Target, a bacterial DUF4326 domain-containing protein: MTAPLRIQRRRTKGWRMPPNTVYVGRPTRWGNPFYLLNEEGWPLLECPRALIAPGEGYSGLGFHNDIGWDEAEALVVKLFRERCIDKLPDLAPLRGKNLACWCPLDRPCHADVLLEIANR

Starting nanobody, numbered sequentially along its chain: EVQLVESGGGVVQPGRSLRLSCAASGFTFSKYYMHWVRQAPGKGLEWIGNIKRDGKTRYNPSLKSLVTISRDDSTNTLYLQMNSLRAEDTAIYYCARAEKPKGRRSRGKFYWGKGTLVTVSS

Structure prediction before any mutation:
Amino acid sequence: MTAPLRIQRRRTKGWRMPPNTVYVGRPTRWGNPFYLLNEEGWPLLECPRALIAPGEGYSGLGFHNDIGWDEAEALVVKLFRERCIDKLPDLAPLRGKNLACWCPLDRPCHADVLLEIANR
Amino acid sequence: EVQLVESGGGVVQPGRSLRLSCAASGFTFSKYYMHWVRQAPGKGLEWIGNIKRDGKTRYNPSLKSLVTISRDDSTNTLYLQMNSLRAEDTAIYYCARAEKPKGRRSRGKFYWGKGTLVTVSS
């Protein structure tokens, strides 16, 4: 048996979800609650207020005012690992499954975190 | 040259409100969205929020109920209203004009004001 993989979900004609694959993007229960908006070319972090400690603010999350897109994408995955894993439902349904999200395979994705944790 | 001059800082008791102003010159103010950021002693910069050219605002989620940003394009002035101030709101407050990242690996750039100190102390 080969190790499970991260899969990029696509909108192209003819694309189909591979067998033995679970979509883990929003709005599923596996989705990353930290995400980025594009404000006139500027990455802006969004998340539920409950995931920010009182008085912590964006700087406590590691979100810098001048952050670039690559840095911001890495940050939301880091925050998923640090703040969301202990709150996820049972990961047994993900064990041994490929995990799909929209993220390009050469960019950070919380699905890599889920792959690691569900299959240890 | 771009100039941003903050004012309205000072010593204020907890629970009180304060309005900061930022006078802008050297650019067409109405064509830029503007930001407020702050830096508490010993801490990094914290983004407070922004206001777009059309007046729509976005705020740091941890501050959303406590602050209001507004602008007056006729006077080239940016405002920050802060309510229910707490000791942790002690910081230097800056207004900024931001320029977006040019490419994916690039950071954005801020043109900063000189800052105005707000001290919240009983």

All structures and binding outcomes here are computed predictions, with no measured affinities behind them.

## Variant 1: E99D, G108P

Both swaps fall in the binder's CDR3, where Glu99 grazes target Trp42 and Gly108 shares a backbone hydrogen bond with target Asp66. The result is a predicted gain, and this variant becomes the current lead. Asp99 makes no lasting contact, while Pro108 rests against target Asp66 and Ile67. Proline may add surface and stiffen the loop, though the pair's effects are not separated here.

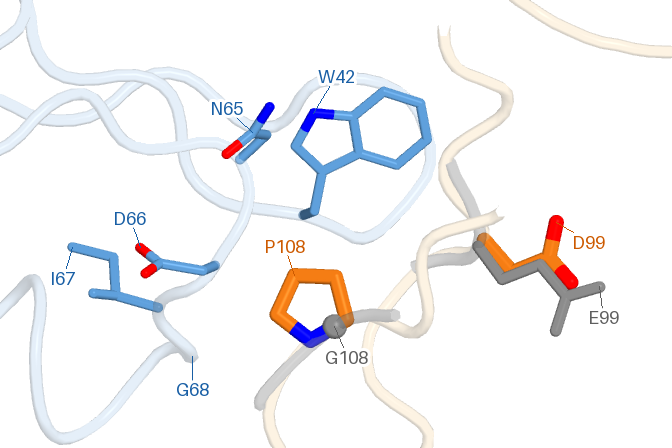
G108P and E99D near target Trp42, Asp66 and Ile67, with old side chains gray, new ones orange and target residues blue. The close-ups each come from a single predicted structure, whose polar contacts are dashed; only those that persist from model to model count as bonds in the text.

## Variant 2: Y33H, P101A, P108G

Tyr33 in CDR1 touches target Glu39 and hydrogen-bonds to Glu40. In CDR3, Pro101 lies against target Trp42 and Pro43, and Pro108 against target Asp66 and Ile67. The variant ranks far worse than the current lead. No reliable binding mode emerges, so contacts cannot show which swap is responsible.

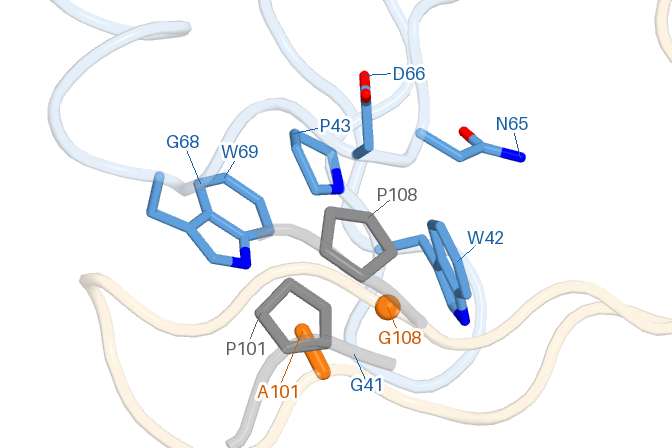
P101A and P108G beside target Trp42, Pro43 and Asp66.

## Variant 3: Y33R, R58A, P108T

These swaps replace Tyr33 at target Glu39 and Glu40, CDR2's Arg58, which forms a salt bridge with target Glu46, and Pro108 at target Asp66 and Ile67. Predicted affinity is much lower. The binder's placement is uncertain, perhaps because all three loops are disturbed at once.

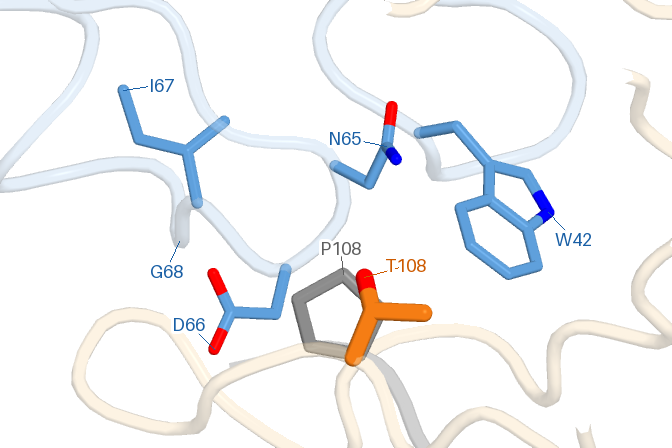
P108T beside target Trp42, Asp66 and Ile67.

## Variant 4: P101Y, F110L

Within CDR3, Pro101 meets target Trp42 and Pro43, and Phe110 meets target Asn65 and Asp66. Swapping both brings a large predicted loss. The modelled complex is too uncertain to explain it.

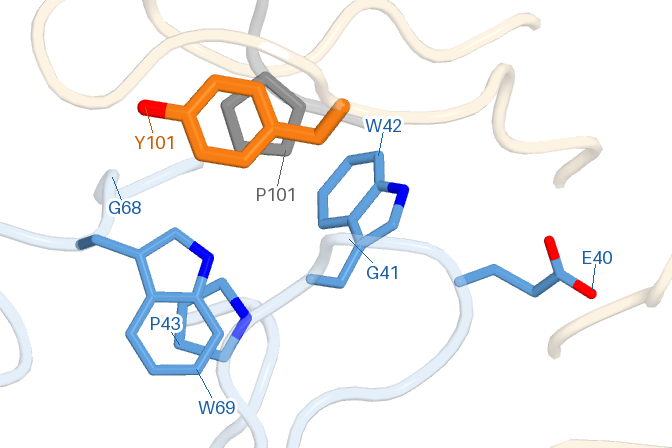
P101Y near target Gly41, Trp42, Pro43 and Trp69.

## Variant 5: P101Y

Tyrosine alone now replaces the binder proline that touches target Trp42 and Pro43. The modelled interaction gets much weaker, with no dependable geometry to inspect. In this background, which has Tyr33 in CDR1, the bulkier ring may be hard to accommodate.

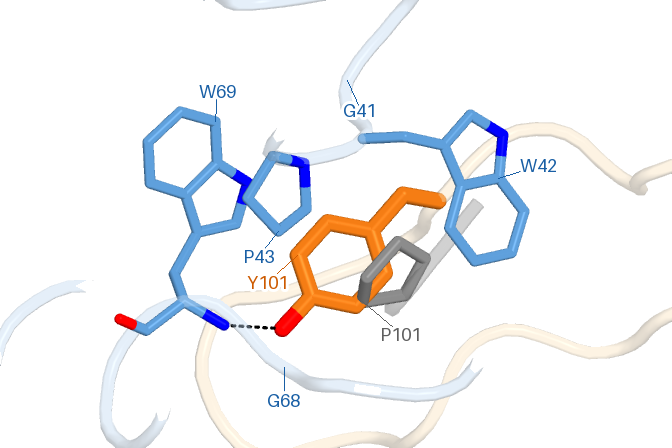
P101Y beside target Trp42, Pro43 and Trp69.

## Variant 6: F110L

Binder Phe110, which leans on target Asn65 and Asp66, becomes the smaller leucine. This ranks worse than the current lead. The binder finds no well-defined position, so it is unclear why leucine falls short in this background.

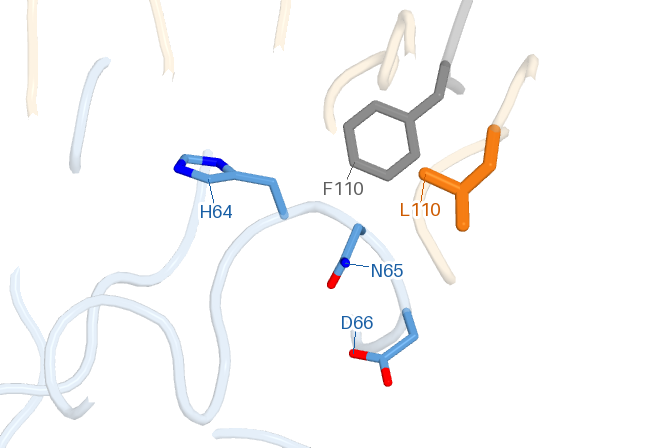
F110L beside target His64, Asn65 and Asp66.

## Variant 7: R105Y

Arg105 in CDR3 only brushes target Asp70. With tyrosine there, predicted affinity is far lower and the complex is poorly defined. So faint a contact does not explain the loss, although the positive charge may help attract this acidic surface from a distance.

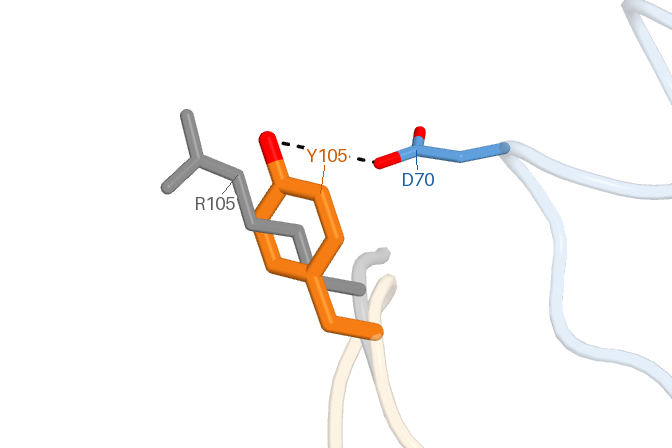
R105Y near target Asp70.

## Variant 8: R104E

Arg104 in CDR3 forms salt bridges with target Asp70 and Glu73 and a backbone hydrogen bond with Asp70. It also lies against the target's like-charged Arg107. Reversing its charge gives a large predicted loss. No trustworthy structure results, but repulsion from the two acids plausibly outweighs any attraction to the target arginine.

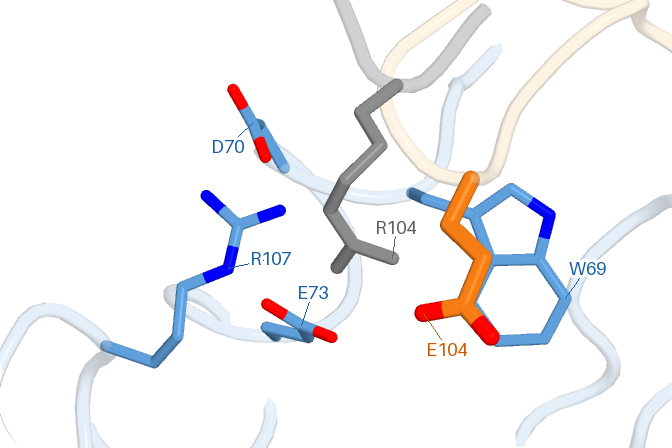
R104E laid onto the earlier design's pose, with target Trp69, Asp70, Glu73 and Arg107.

## Variant 9: F29I, Y33L, P101Y

In CDR1, Phe29 has no persistent target contact, while Tyr33 touches target Glu39 and hydrogen-bonds to Glu40. CDR3's Pro101 sits on target Trp42 and Pro43. The combination ranks better and replaces variant 1 as the current lead.

Ile29 makes no lasting contact either, Leu33 stays against both glutamates without the hydrogen bond, and Tyr101 spans target Gly41, Trp42 and Trp69. Binder Asn50 gains a hydrogen bond to target Glu39, while binder Lys100 loses its hold on target Gly41 and Trp42. Since P101Y alone ranks far worse, one or both CDR1 swaps probably allow a fit in which tyrosine can lie against the tryptophans.

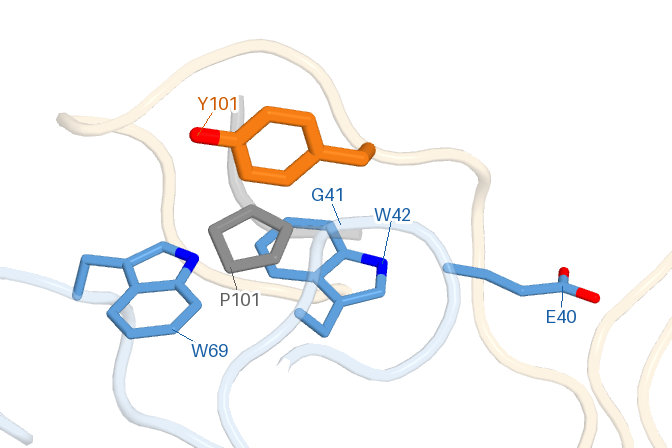
P101Y with target Gly41, Trp42 and Trp69, the old binder laid onto the new pose.

## Variant 10: R104T, P108F

Binder Arg104 now touches target Trp69 while pairing with Asp70 and Glu73, and binder Pro108 nestles against target Trp42, Asp66 and Ile67. After both swaps, the modelled interaction gets much weaker. No clear binding mode remains; lost charge, a bulky phenylalanine or a looser loop could each contribute.

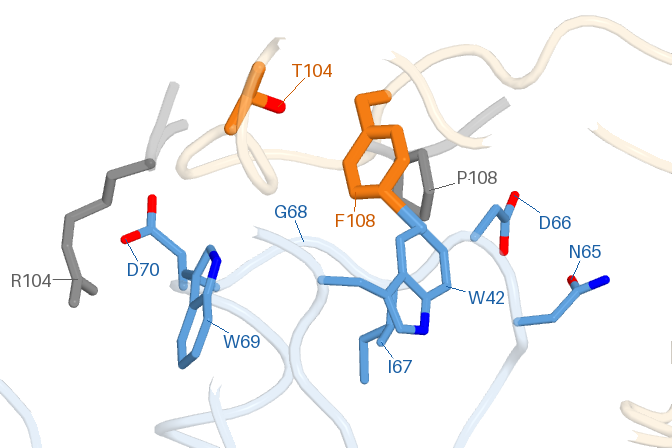
P108F and R104T among target Trp42, Asp66, Trp69 and Asp70.

## Variant 11: R104G

Glycine removes the binder side chain that reaches target Trp69, Asp70 and Glu73. Predicted affinity is lower. Gly104 holds no stable contact, and binder Pro108 loses touch with target Asp66. Together with the glutamate result, this suggests that the acidic pair favors a long, positive partner.

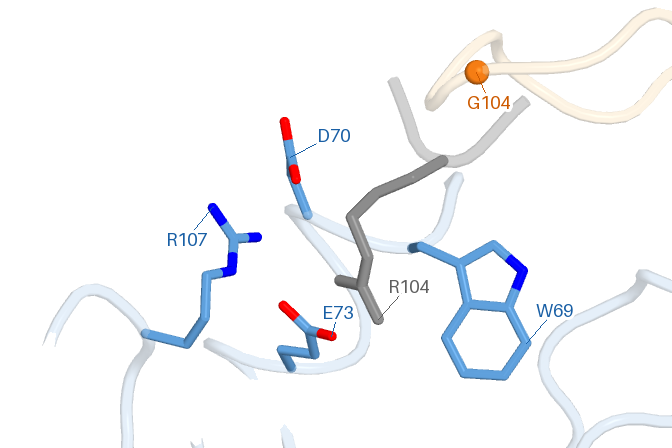
R104G facing target Trp69, Asp70 and Glu73.

## Variant 12: F110L

In the current lead, Phe110 contacts target Phe63 and Asn65. Leucine here yields a predicted gain and is carried forward in the new lead.

Leu110 touches target Phe63 and Asp66. Binder His35 picks up target Asn65, and framework Trp47 trades target Phe63 for Tyr58. The same swap ranks worse in variant 6, where the original residue does not reach Phe63, so leucine may suit only the arrangement that brings this hydrophobic partner close.

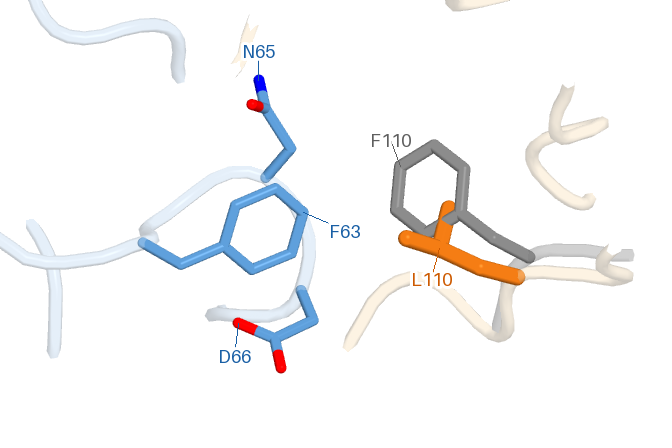
F110L beside target Phe63, Asn65 and Asp66.

## Variant 13: S106R

Ser106 in CDR3 sits against target Trp42. The arginine variant ranks far worse. Arg106 finds no consistent partner, and binder His35 loses target Asn65. A small residue probably fits better beside the tryptophan, and extra positive charge is evidently not enough to compensate.

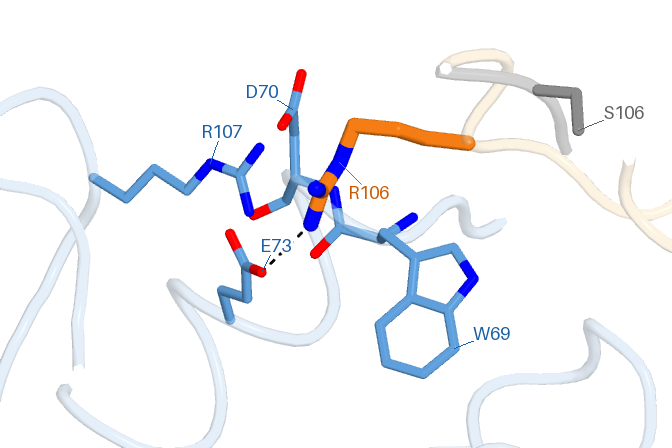
S106R with target Trp69, Asp70 and Glu73, the old binder laid onto the new pose.

## Variant 14: L33Y, Y101P, L110F

Three binder positions return to their starting residues: Leu33 at target Glu39 and Glu40, Tyr101 at target Gly41, Trp42 and Trp69, and Leu110 at target Phe63 and Asp66. A large predicted loss follows.

Tyr33 regains its hydrogen bond to target Glu40, but Pro101 misses target Trp69 and Phe110 misses target Phe63. Binder Asn50 and Lys52 also lose contacts with the glutamates. One restored bond apparently cannot offset these changes, though no single swap can be blamed.

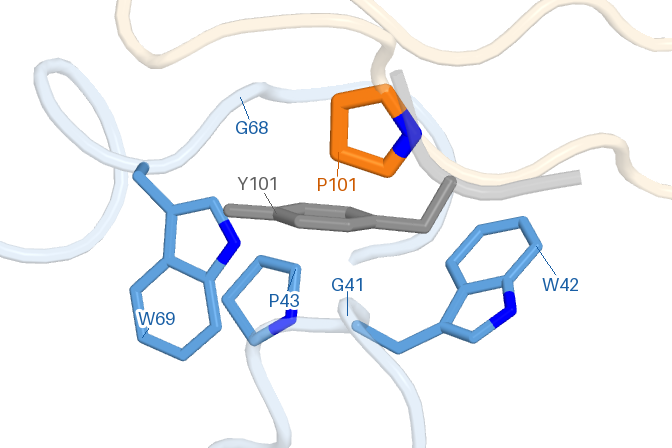
Y101P with target Trp42, Pro43 and Trp69, the old binder laid onto the new pose.

## Variant 15: K100Y, R107S

In the binder's CDR3, Lys100 skims target Trp42, while Arg107 hydrogen-bonds to the backbone of target Asp66 and forms a salt bridge with Glu71. Predicted affinity is much lower with the two swaps. Tyr100 has no regular contact, and Ser107 keeps the hydrogen bond but cannot form the salt bridge. That missing charge pair is a plausible cause, but K100Y may contribute.

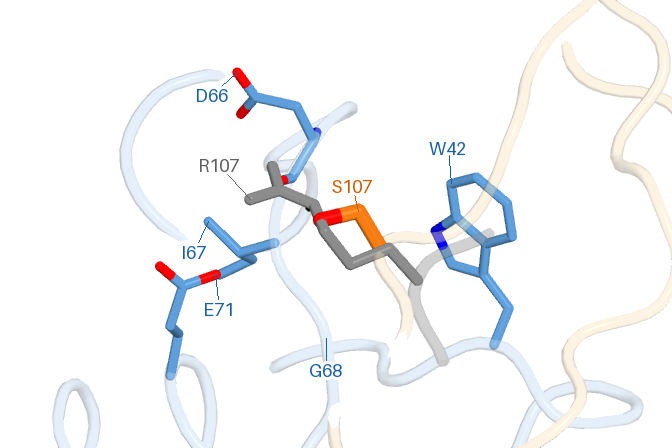
R107S near target Asp66 and Glu71.

## Variant 16: P108G

Binder Pro108, seated against target Trp42, Asp66 and Ile67, reverts to glycine. The modelled interaction gets far weaker. Gly108 only grazes those residues, and binder His35 and Trp47 both lose target Asn65. This isolates the value of the proline, which likely fills space and holds the loop's shape.

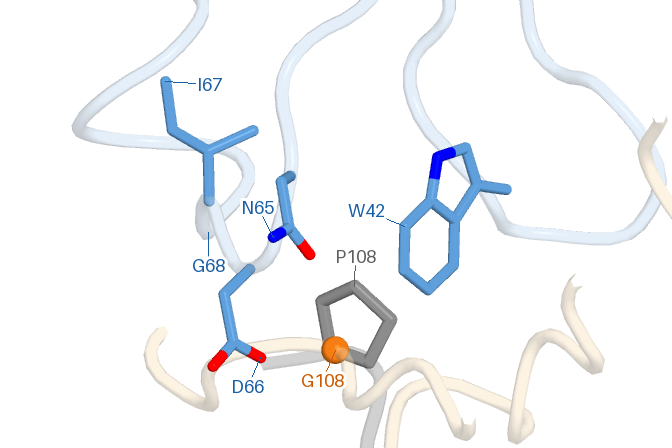
P108G beside target Trp42, Asp66 and Ile67.

## Variant 17: R53K, S106R, P108G

Arg53 in CDR2 grips target Glu40 through a salt bridge and a backbone hydrogen bond. Binder Ser106 and Pro108 both touch target Trp42, and the proline also meets target Asp66 and Ile67. The variant ranks far worse than the current lead.

Lys53 keeps the hydrogen bond but not the salt bridge, Arg106 just brushes target Gly68, and Gly108 makes only faint contacts. S106R and P108G each cause a large predicted loss alone, so the effect of R53K remains unknown.

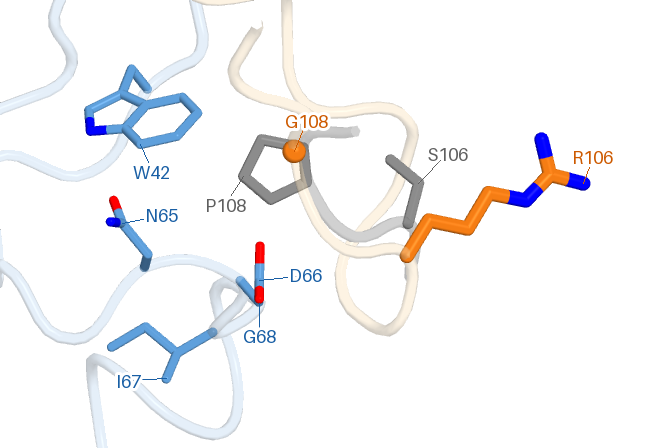
P108G and S106R near target Trp42, Asp66, Ile67 and Gly68.

## The resulting design

The best design overall is variant 12, which carries F29I, Y33L, E99D, P101Y, G108P and F110L. It ranks far better than the starting nanobody, and its interface is predicted with confidence.

Final sequence: EVQLVESGGGVVQPGRSLRLSCAASGFTISKYLMHWVRQAPGKGLEWIGNIKRDGKTRYNPSLKSLVTISRDDSTNTLYLQMNSLRAEDTAIYYCARADKYKGRRSRPKLYWGKGTLVTVSS

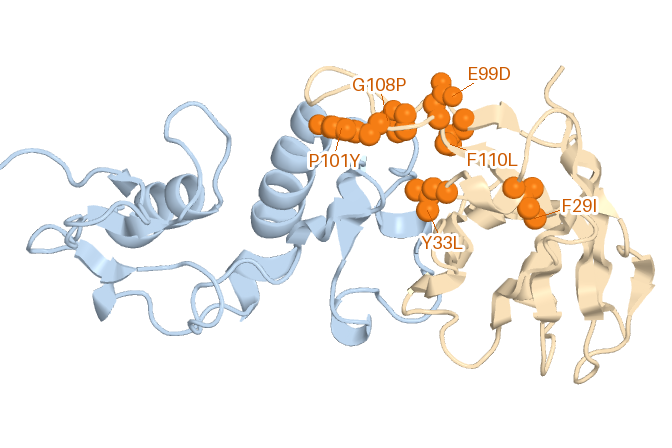
The final complex, with the target pale blue, the binder pale orange and side chains that differ from the start as orange spheres.

## What this target wants

The predictions favor positive side chains placed directly against the target's acids. Binder Lys52 and Arg58 pair with target Glu39, Arg53 with target Glu40, Arg104 with target Asp70 and Glu73, and binder Arg107 with target Glu71. Of these, only Arg104 is tested alone. Binder Arg105 is also preferred over tyrosine, despite little contact.

They also favor a close fit around the target's aromatic residues. Target Trp42 takes an aromatic Tyr101, a small Ser106 and a rigid Pro108 from CDR3, with Leu33 of CDR1 against the neighboring glutamates. Target Phe63 takes the hydrophobic Leu110 and framework Val37, Leu45 and Trp112, while target Tyr58 meets framework Glu46, Trp47, Asn60 and Pro61.

On the binder, the predictions disfavor removing or reversing the charge at 104, arginine at 106 and glycine at 108. Tyr101 and Leu110 are favored only in designs that also carry Ile29 and Leu33, so they are best kept with those residues and judged afresh in any other background.